# Editing a nanobody against an archaeal pyridoxamine 5'-phosphate oxidase family protein

Target, a pyridoxamine 5'-phosphate oxidase family protein from Archaea: MDVQKIPAMERKEYDAFIANQYMSRIAFKGDYPYVAPFLYVFNGKFIYFLSTRYGKKVELVKSDPQVAVEIEDYSSDMSEYRFVTLQGCINEVDNASEKLEVRQMFIELIRKNNLSPNILAALGHSPQDPLESLLKEETSIVWKLVDVQEIVALKSS

Starting nanobody, numbered sequentially along the chain: QVKLEESGGGSVQAGGSLRLSCAASGHTYDFAAMGWFRQVPGKEREGVARIQSANGLAWYADSVRDRFTISQDNAKNTVYLQMNSLKLEDTAIYYCTLGRYFLPGSPDEDEVWGQGTQVTVSS

Predicted starting complex, target first:
């Protein structure tokens, strides 16, 4: 039985793809795999997330920071698709200026894409609050994907 | 290496407009961000506006938000800063910059800096 190989994206292609998406899925290690969706920003070097401060995903990261991150886009008939999986570790960002810069990127992402206030709940913030509430740290933490060991980046031909 | 060619500075009365341009040439592939920092004499440089080349995501300092607009022409490796409703406090040397990654208010370690363009706003 021959297995057809899906074409790969080169680094220029998958960097541009990652920069032009904003939804991902993170797979966490546990007794069973756990998968949850995450909005992200990409500054050209690192992928960052905002996480709520509590919950299963936070406990799993504290136990084992190794994760897989998946980013995808596809046409409704699957004639065009791009899939990226990155294997690495989640670090909580502690540097004050880095946290501020990332939170500002989330604000600009929401503005640029005209995203609904409902997205604030997914980031650990209230949809009723001003967008600038994303600069406050009491309900969310900044995560960074580091130590990327493998990238699998596939596309339709 | 990389070169930055800046243009568009000058003098204008308060309330007026100016448009800055910056064209990057050379080995620009590894750079994700372009924009402007400015420096008032005797003060530290501050970020004004930056744009992430791949997706057009822009950041603005609070003092210029809604008055300044950054845009890009990727075919020409050029960015523009449209500066409207200029105020006396906008008087500064404006430096075009090219960064390896997009940091909204901060330069990265390898930031490339232009020579600077004087903008003077008078009453």
């Amino acid at each position: 039985m021959d297995v057809q190989k899906i074409p790969a994206m080169e680094r220029k292609e998958y960097d541009a793809f990652i920069a032009n998406q904003y939804m991902s899925r993170i797979a966490f290690k546990g007794d069973y795999p756990y998968v949850a969706p995450f909005l992200y920003v990409f500054n050209g070097k690192f992928i960052y997330f905002l996480s709520t401060r509590y919950g299963k995903k936070v406990e799993l990261v504290k136990s084992d920071p190794q994760v897989a991150v998946e980013i995808e886009d596809y046409s409704s008939d699957m004639s065009e698709y791009r899939f990226v999986t990155l294997q690495g570790c989640i670090n909580e960002v502690d540097n004050a200026s880095e946290k501020l810069e990332v939170r500002q990127m989330f604000i600009e992402l929401i503005r640029k894409n005209n995203l609904s206030p409902n997205i604030l709940a997914a980031l650990g913030h209230s949809p009723q609050d001003p967008l600038e509430s994303l600069l406050k740290e009491e309900t969310s933490i900044v995560w960074k994907l580091v130590d990327v060991q493998e990238i699998v980046a596939l596309k339709s031909s | 290496q990389v070169k930055l060619e800046e243009s568009g500075g000058g003098s204008v009365q308060a309330g007026g407009s100016l448009r800055l341009s910056c064209a990057a040439s050379g080995h620009t592939y590894d750079f994700a961000a372009m924009g402007w920092f400015r420096q008032v004499p005797g003060k530290e440089r501050e970020g004004v506006a930056r744009i992430q080349s791949a997706n057009g995501l822009a950041w603005y300092a609070d003092s210029v938000r809604d008055r300044f607009t950054i845009s890009q022409d990727n075919a020409k490796n050029t960015v523009y800063l449209q500066m409207n409703s200029l105020k006396l406090e906008d008087t500064a040397i404006y430096y075009c910059t090219l960064g390896r990654y997009f940091l909204p208010g901060s330069p990265d370690e390898d930031e490339v800096w232009g020579q600077g363009t004087q903008v003077t706003v008078s009453s």

All structures here were modeled, so every effect on binding is a prediction rather than a measurement.

## 1. N55E+L57E+A58N

In the binder's CDR2, Asn55 made hydrogen bonds with target Ala19 and Lys112, Leu57 packed against target Glu108 and Lys112, and Ala58 grazed Glu108. This binder was predicted to bind more weakly than the starting design, which remained the working design. No reliable pose emerged. A carboxylate at 57 may have been repelled by Glu108, though the three edits could not be separated.

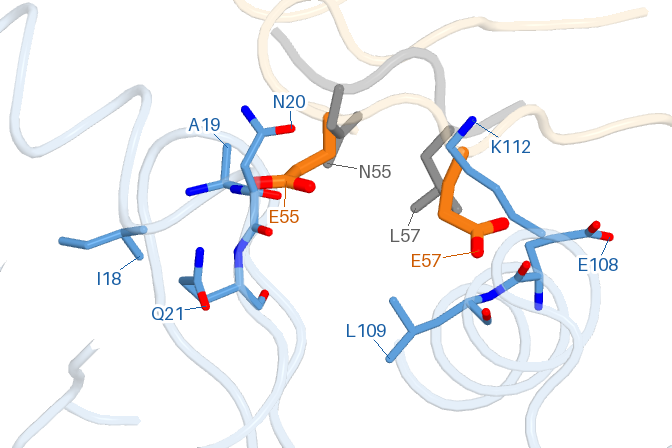
N55E and L57E overlaid on the earlier pose near target Ala19, Glu108 and Lys112, with old side chains gray, new ones orange and target residues blue. Here and below, any dashes link polar atoms that lie close in one sampled model; some don't hold up in repeat predictions, and the text doesn't count them.

## 2. L57Y

This step changed only Leu57, which lay against helical target residues Glu108 and Lys112. With L57Y applied, binding was presumably reduced. The model could not place the binder with confidence. A rigid phenol may have fitted this spot less well than the smaller, branched leucine.

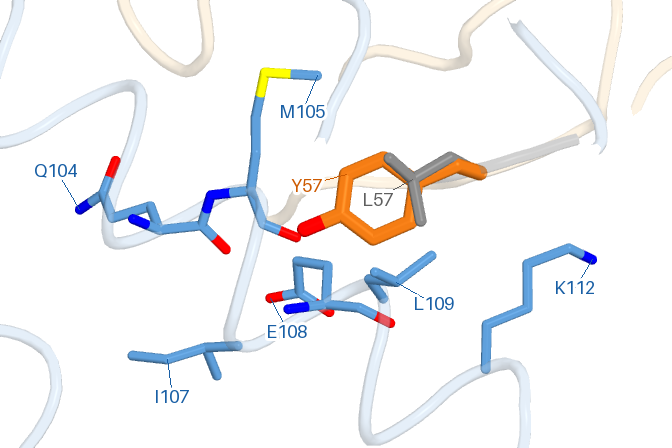
L57Y overlaid on the earlier pose near target Met105, Glu108 and Lys112.

## 3. L57K+Y101V+S106A

Leu57 was edited along with two CDR3 residues: Tyr101, which rested on target Asn43, Gly44 and Lys45, and Ser106, which hydrogen-bonded to target Glu101. On this prediction, the edits would make binding weaker. The pose was uncertain. Lysine near target Lys112, a smaller side chain at 101 or the missing serine hydroxyl could each have contributed.

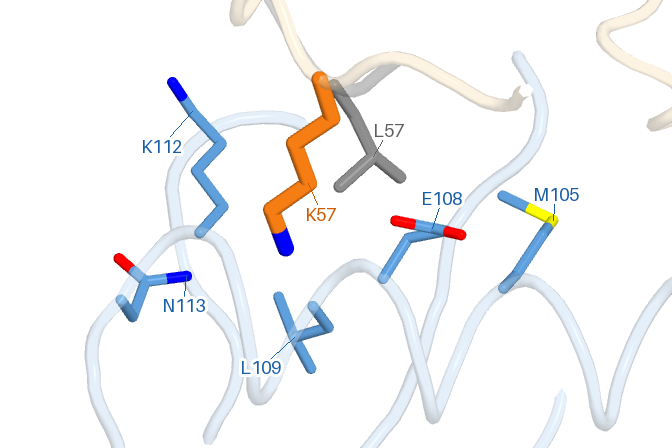
L57K overlaid on the earlier pose near target Glu108 and Lys112.

## 4. Y29D+A32Y+L103P

In CDR1, Tyr29 leaned on target Lys12, and Ala32 brushed target Asn43 and Gly44. Leu103 in CDR3 lay just within reach of target Asn43 and Glu101. The variant was expected to bind more weakly than the working design. It gave no dependable pose. Tyrosine may have crowded the target loop, or proline may have bent CDR3.

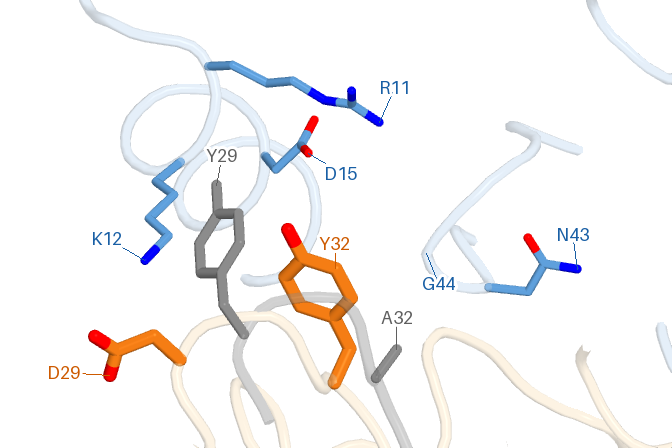
A32Y and Y29D with target Lys12, Asn43 and Gly44.

## 5. L103F+P104G+S106T

All three edits fell in CDR3, where Leu103 made only glancing contact, Pro104 packed against target Glu101 and Met105, and Ser106 hydrogen-bonded to Glu101. With these applied, predicted binding was reduced. The complex was not confidently modeled. Trading proline for glycine could have loosened the loop, but that edit was not isolated.

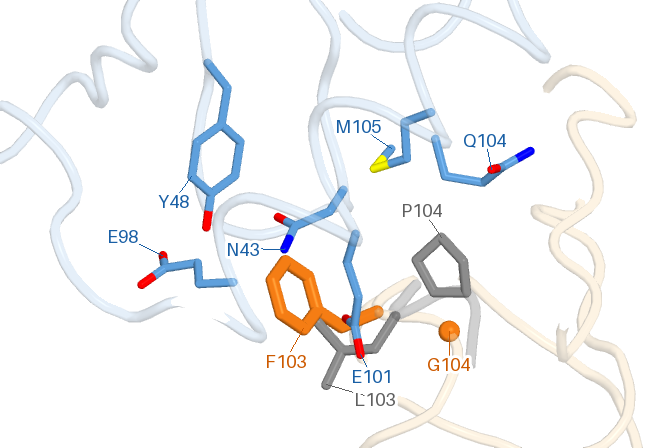
L103F and P104G with target Asn43, Glu101 and Met105.

## 6. P104L

Pro104, seated against target Glu101 and Met105, was now changed alone. On this prediction, P104L would make binding weaker. No trustworthy pose was found. Both glycine and leucine give up the ring that restrains the backbone, so proline probably helped shape CDR3.

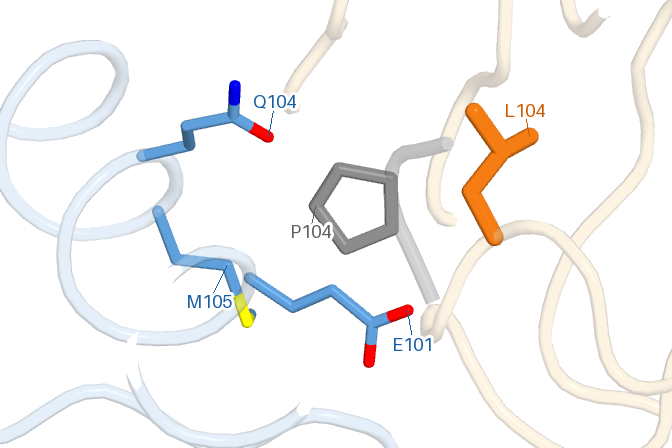
P104L overlaid on the earlier pose near target Glu101, Gln104 and Met105.

## 7. A54P+A58K+S106H

In CDR2, the backbone of Ala54 hydrogen-bonded to target Asn20, and Ala58 grazed target Glu108. In CDR3, Ser106 hydrogen-bonded to target Glu101. This binder was predicted to bind more strongly and became the working design, carrying all three edits forward.

The new residues made only light contact: Pro54 with target Ala19 and Asn20, Lys58 with Glu108, and His106 with Ser97 and Glu101. The pose shifted, however, and binder Phe31 settled onto target Ala19, Phe42 and Asn43. Binder Tyr29 left target Lys12, while binder Gln52 and Asn55 lost their hydrogen bonds to the backbones of target Phe42 and Ala19, respectively. The gain probably came from this reseating, perhaps helped by a stiffer CDR2, but no single edit could be credited.

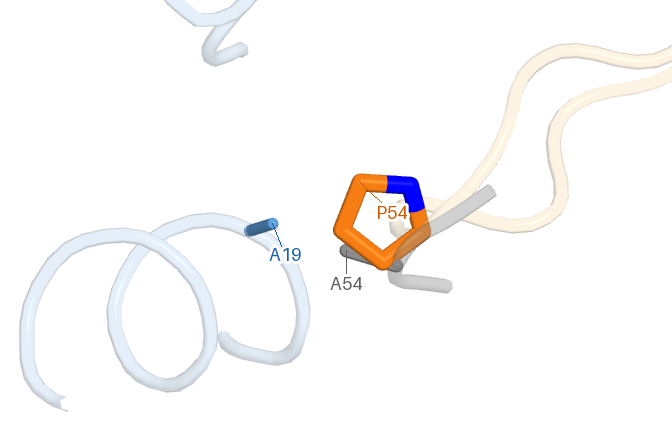
A54P with target Ala19.

## 8. G56P

Gly56 in CDR2 only skimmed target Lys112. With G56P applied, binding was presumably much reduced. The pose could not be established, and so slight a contact did not explain the loss. Glycine allows backbone angles that proline forbids, so the edit may have distorted the loop between Asn55 and Leu57.

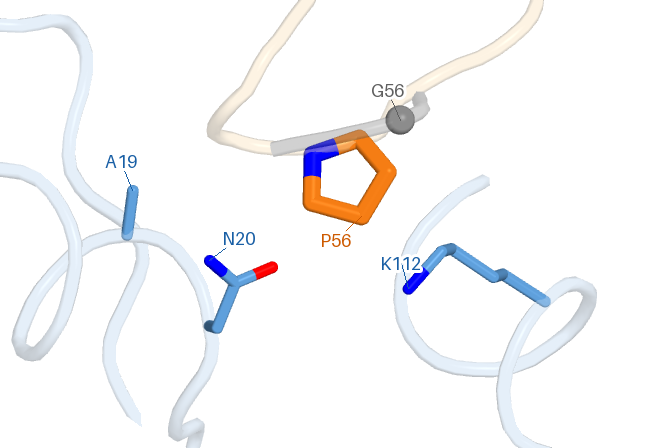
G56P overlaid on the earlier pose near target Ala19, Asn20 and Lys112.

## 9. N55R+L57W+Y101R

In the shifted pose, binder Asn55 touched target Ala19 and hydrogen-bonded to the backbone of target Phe42. Binder Leu57 nestled among target Met105, Glu108, Leu109 and Lys112, and binder Tyr101 lay on target Glu101. On this prediction, the edits would make binding far weaker. No convincing pose resulted. The larger side chains at 55 and 57 may not have fitted, and any attraction between Arg101 and the target glutamate did not appear to compensate.

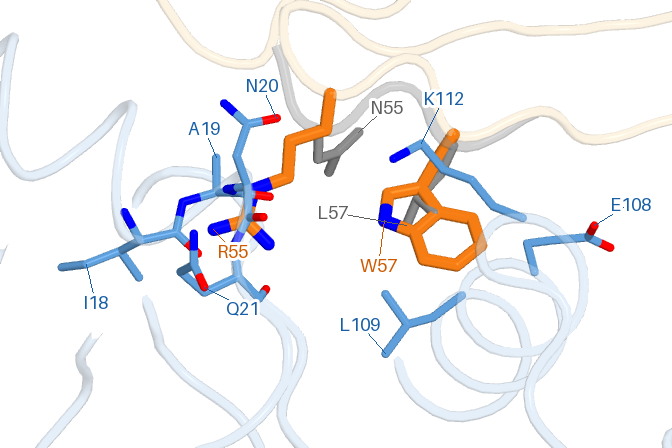
L57W and N55R overlaid on the earlier pose near target Ala19, Glu108, Leu109 and Lys112.

## 10. Y101F

This edit removed only the hydroxyl from binder Tyr101, which packed against target Glu101. The variant was computed to bind far more weakly than the working design. Its placement was uncertain. The hydroxyl seemed to matter, but it had shown no hydrogen bond to the target, so the contacts left the loss unexplained.

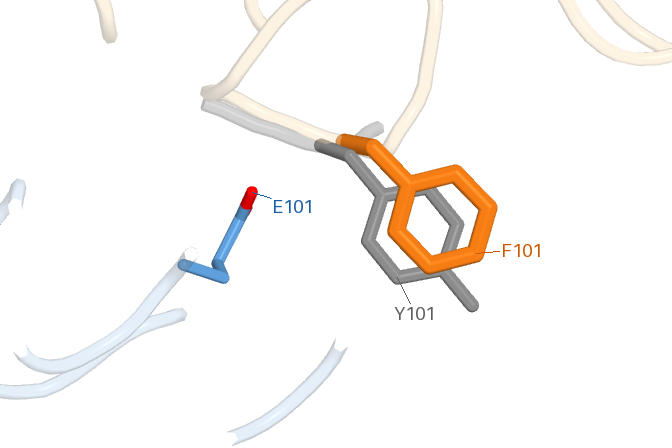
Y101F overlaid on the earlier pose near target Glu101.

## 11. L57V+Y101R+F102Y

Leu57 and Tyr101 were edited together with Phe102 of CDR3. Its ring lay across target Gln104, Met105 and Glu108, and its backbone hydrogen-bonded to target Glu101. With these edits applied, expected binding fell sharply. No reliable pose was obtained. Valine shortened the reach at 57 and tyrosine added polarity near Met105, though losing Tyr101 might have been enough by itself.

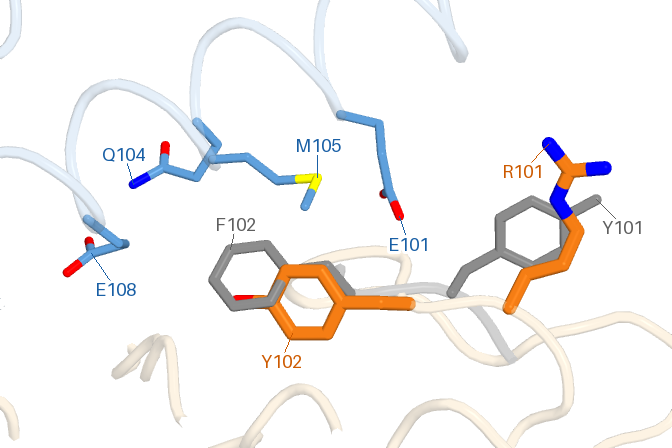
F102Y and Y101R overlaid on the earlier pose near target Glu101, Gln104, Met105 and Glu108.

## 12. Y101N+L103E+P107S

In CDR3, Tyr101 rested on target Glu101 and Pro107 on target Ser97. Leu103 now packed against target Leu100, Glu101 and Gln104, with a backbone hydrogen bond to Glu101. On this prediction, the edits would make binding much weaker. The model did not settle on a pose. Glutamate at 103 would bring negative charge beside a leucine and another glutamate, one plausible cost among the three changes.

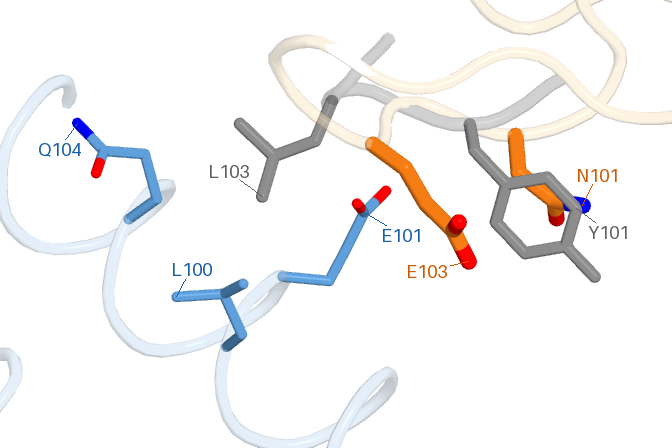
L103E and Y101N overlaid on the earlier pose near target Leu100, Glu101 and Gln104.

## 13. Y101F+F102W+L103M

These edits kept nonpolar bulk at the three CDR3 positions that covered the target helix from Leu100 to Glu108. This binder was predicted to bind far more weakly than the working design. It had no dependable pose. Because Y101F alone had been very costly, the step said little about tryptophan or methionine.

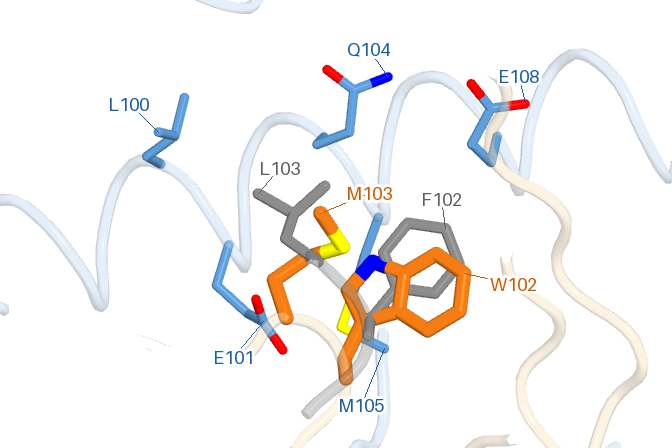
F102W and L103M overlaid on the earlier pose near target Leu100, Glu101, Met105 and Glu108.

## 14. Y101N+F102D+L103I

Binder Tyr101, Phe102 and Leu103, all in contact with target Glu101, were changed again. With this set applied, binding was presumably greatly reduced. The pose was unresolved. Two aromatic rings were gone, and aspartate would sit near target Glu101 and Glu108, so both poorer packing and charge repulsion were plausible.

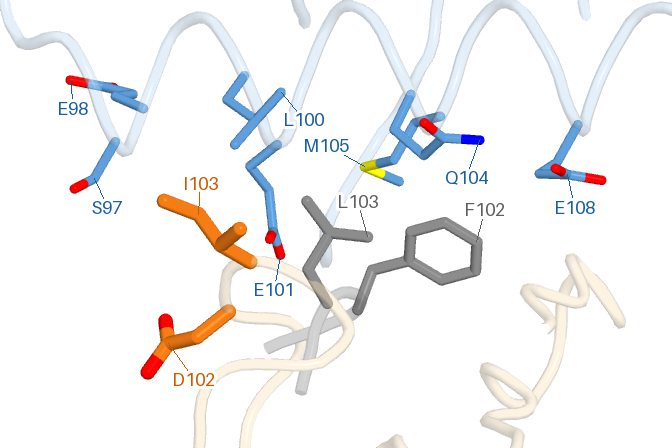
F102D and L103I overlaid on the earlier pose near target Glu101, Gln104, Met105 and Glu108.

## 15. F31Y

Phe31 in CDR1 packed against target Ala19 and the loop of Phe42, Asn43 and Gly44. On this prediction, F31Y would make binding far weaker.

Tyr31 touched target Asp15, Ala16, Ala19, Phe42 and Gly44, and hydrogen-bonded to the Gly44 backbone. The pose shifted, restoring the original contacts of binder Tyr29 and Gln52 and bringing Pro54 onto target Ala16. Meanwhile, binder Asn55 lost its bond to target Phe42, and Leu57 left target Met105 and Leu109. Accommodating the hydroxyl apparently cost more in CDR2 than the new hydrogen bond returned.

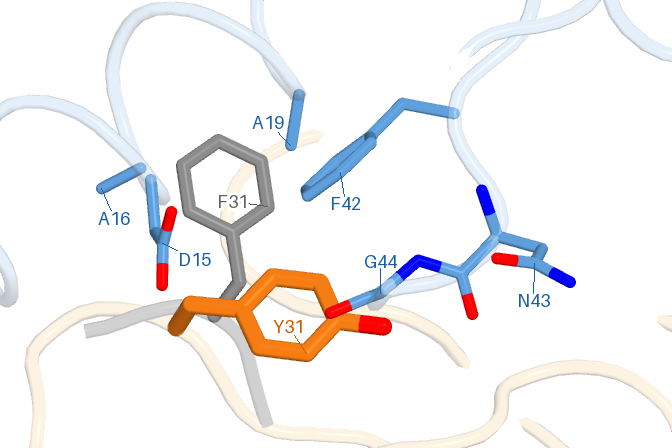
F31Y with target Asp15, Ala19, Phe42 and Gly44, the old binder overlaid on the new pose.

## 16. L103F

Leu103, lodged against target Leu100, Glu101 and Gln104, was changed alone. The variant was expected to bind much more weakly than the working design. It could not be placed reliably. The site seemed to suit leucine's shape, and a flat ring may have disturbed both the packing and the backbone hydrogen bond to Glu101.

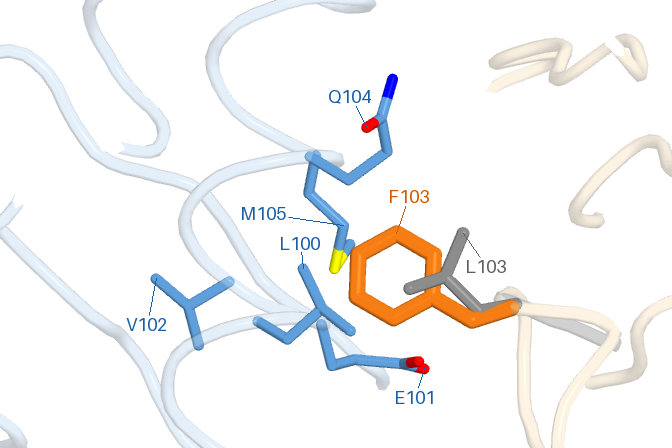
L103F overlaid on the earlier pose near target Leu100, Glu101 and Gln104.

## 17. L57F

Leu57 still sat among target Met105, Glu108, Leu109 and Lys112. With L57F applied, predicted binding was greatly reduced. No credible pose emerged. Together with L57Y, this suggested that rings fitted poorly here with or without a hydroxyl. The smaller and charged replacements had also fared worse, though only alongside other edits.

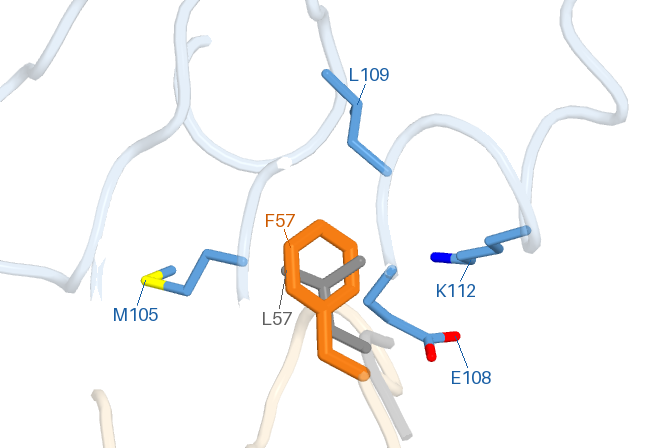
L57F with target Met105, Glu108, Leu109 and Lys112.

## 18. Q52F

Gln52 in CDR2 made only faint contact with target Asn43 and Met105. On this prediction, Q52F would make binding far stronger, and the variant became the working design.

Phe52 packed against both residues, spanning the target's loop and helix. Binder Pro54 gained packing on target Asn43 and Gly44, and His106 on target Ser97, while Phe31 lost its packing on target Ala19, Phe42 and Asn43. The ring probably filled space that the polar glutamine had used poorly, and methionine is a good partner for an aromatic side chain.

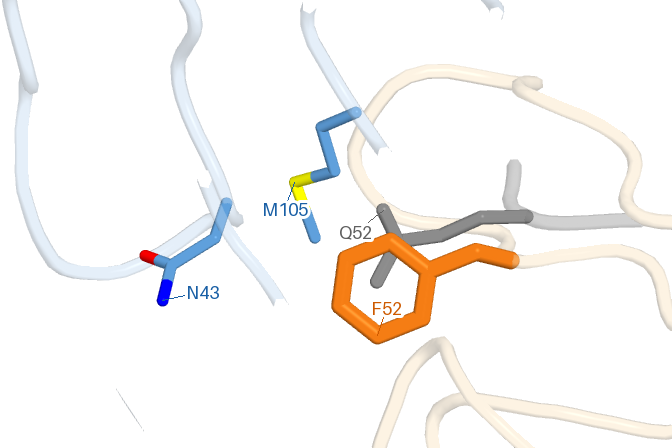
Q52F with target Asn43 and Met105.

## The final design

The best design overall carried Q52F+A54P+A58K+S106H. It was predicted to bind far more strongly than the starting nanobody, with a confidently modeled interface.

Final sequence: QVKLEESGGGSVQAGGSLRLSCAASGHTYDFAAMGWFRQVPGKEREGVARIFSPNGLKWYADSVRDRFTISQDNAKNTVYLQMNSLKLEDTAIYYCTLGRYFLPGHPDEDEVWGQGTQVTVSS

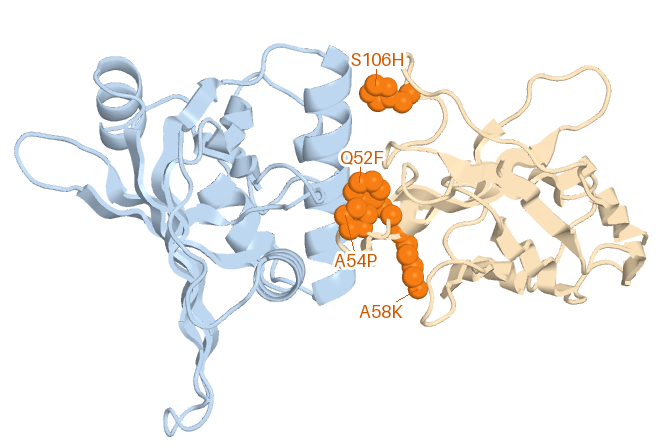
The whole final complex, with the target pale blue, the binder pale orange and side chains that differ from the start as orange spheres.

## What this target wants from a binder

The predictions favored a binder that laid nonpolar and aromatic side chains along the target's helical surface from Ser97 to Arg111 while reaching the Phe42–Gly44 loop.

In CDR2, the clearest gain came from phenylalanine at 52, between target Asn43 and Met105. Pro54 packed on the loop, Asn55 hydrogen-bonded to the backbone of target Phe42, Gly56 probably permitted the turn, and leucine at 57 fitted against target Met105 and Glu108. Binder Trp59 on target Gln104 and the salt bridge from framework Arg65 to target Glu108 were present at both start and finish, but neither residue was edited.

In CDR3, the predictions favored keeping Tyr101, Phe102 and Leu103, which packed around target Glu101, the latter two also bonding to it through their backbones. Single edits supported Tyr101 and Leu103, whereas Phe102 was changed only in combinations. Binder His106 and Pro107 extended the contact to target Ser97. Pro54, Lys58 and His106 arrived together, so their individual value remained unknown.

The predictions argued against rings at 57, phenylalanine at 101 or 103, tyrosine at 31, proline at 56 and replacing Pro104. Acidic side chains near target Glu101 and Glu108 also looked unfavorable, though the evidence came only from combined edits. Overall, the models favored filling a loosely contacted spot while preserving the residues that already fitted closely.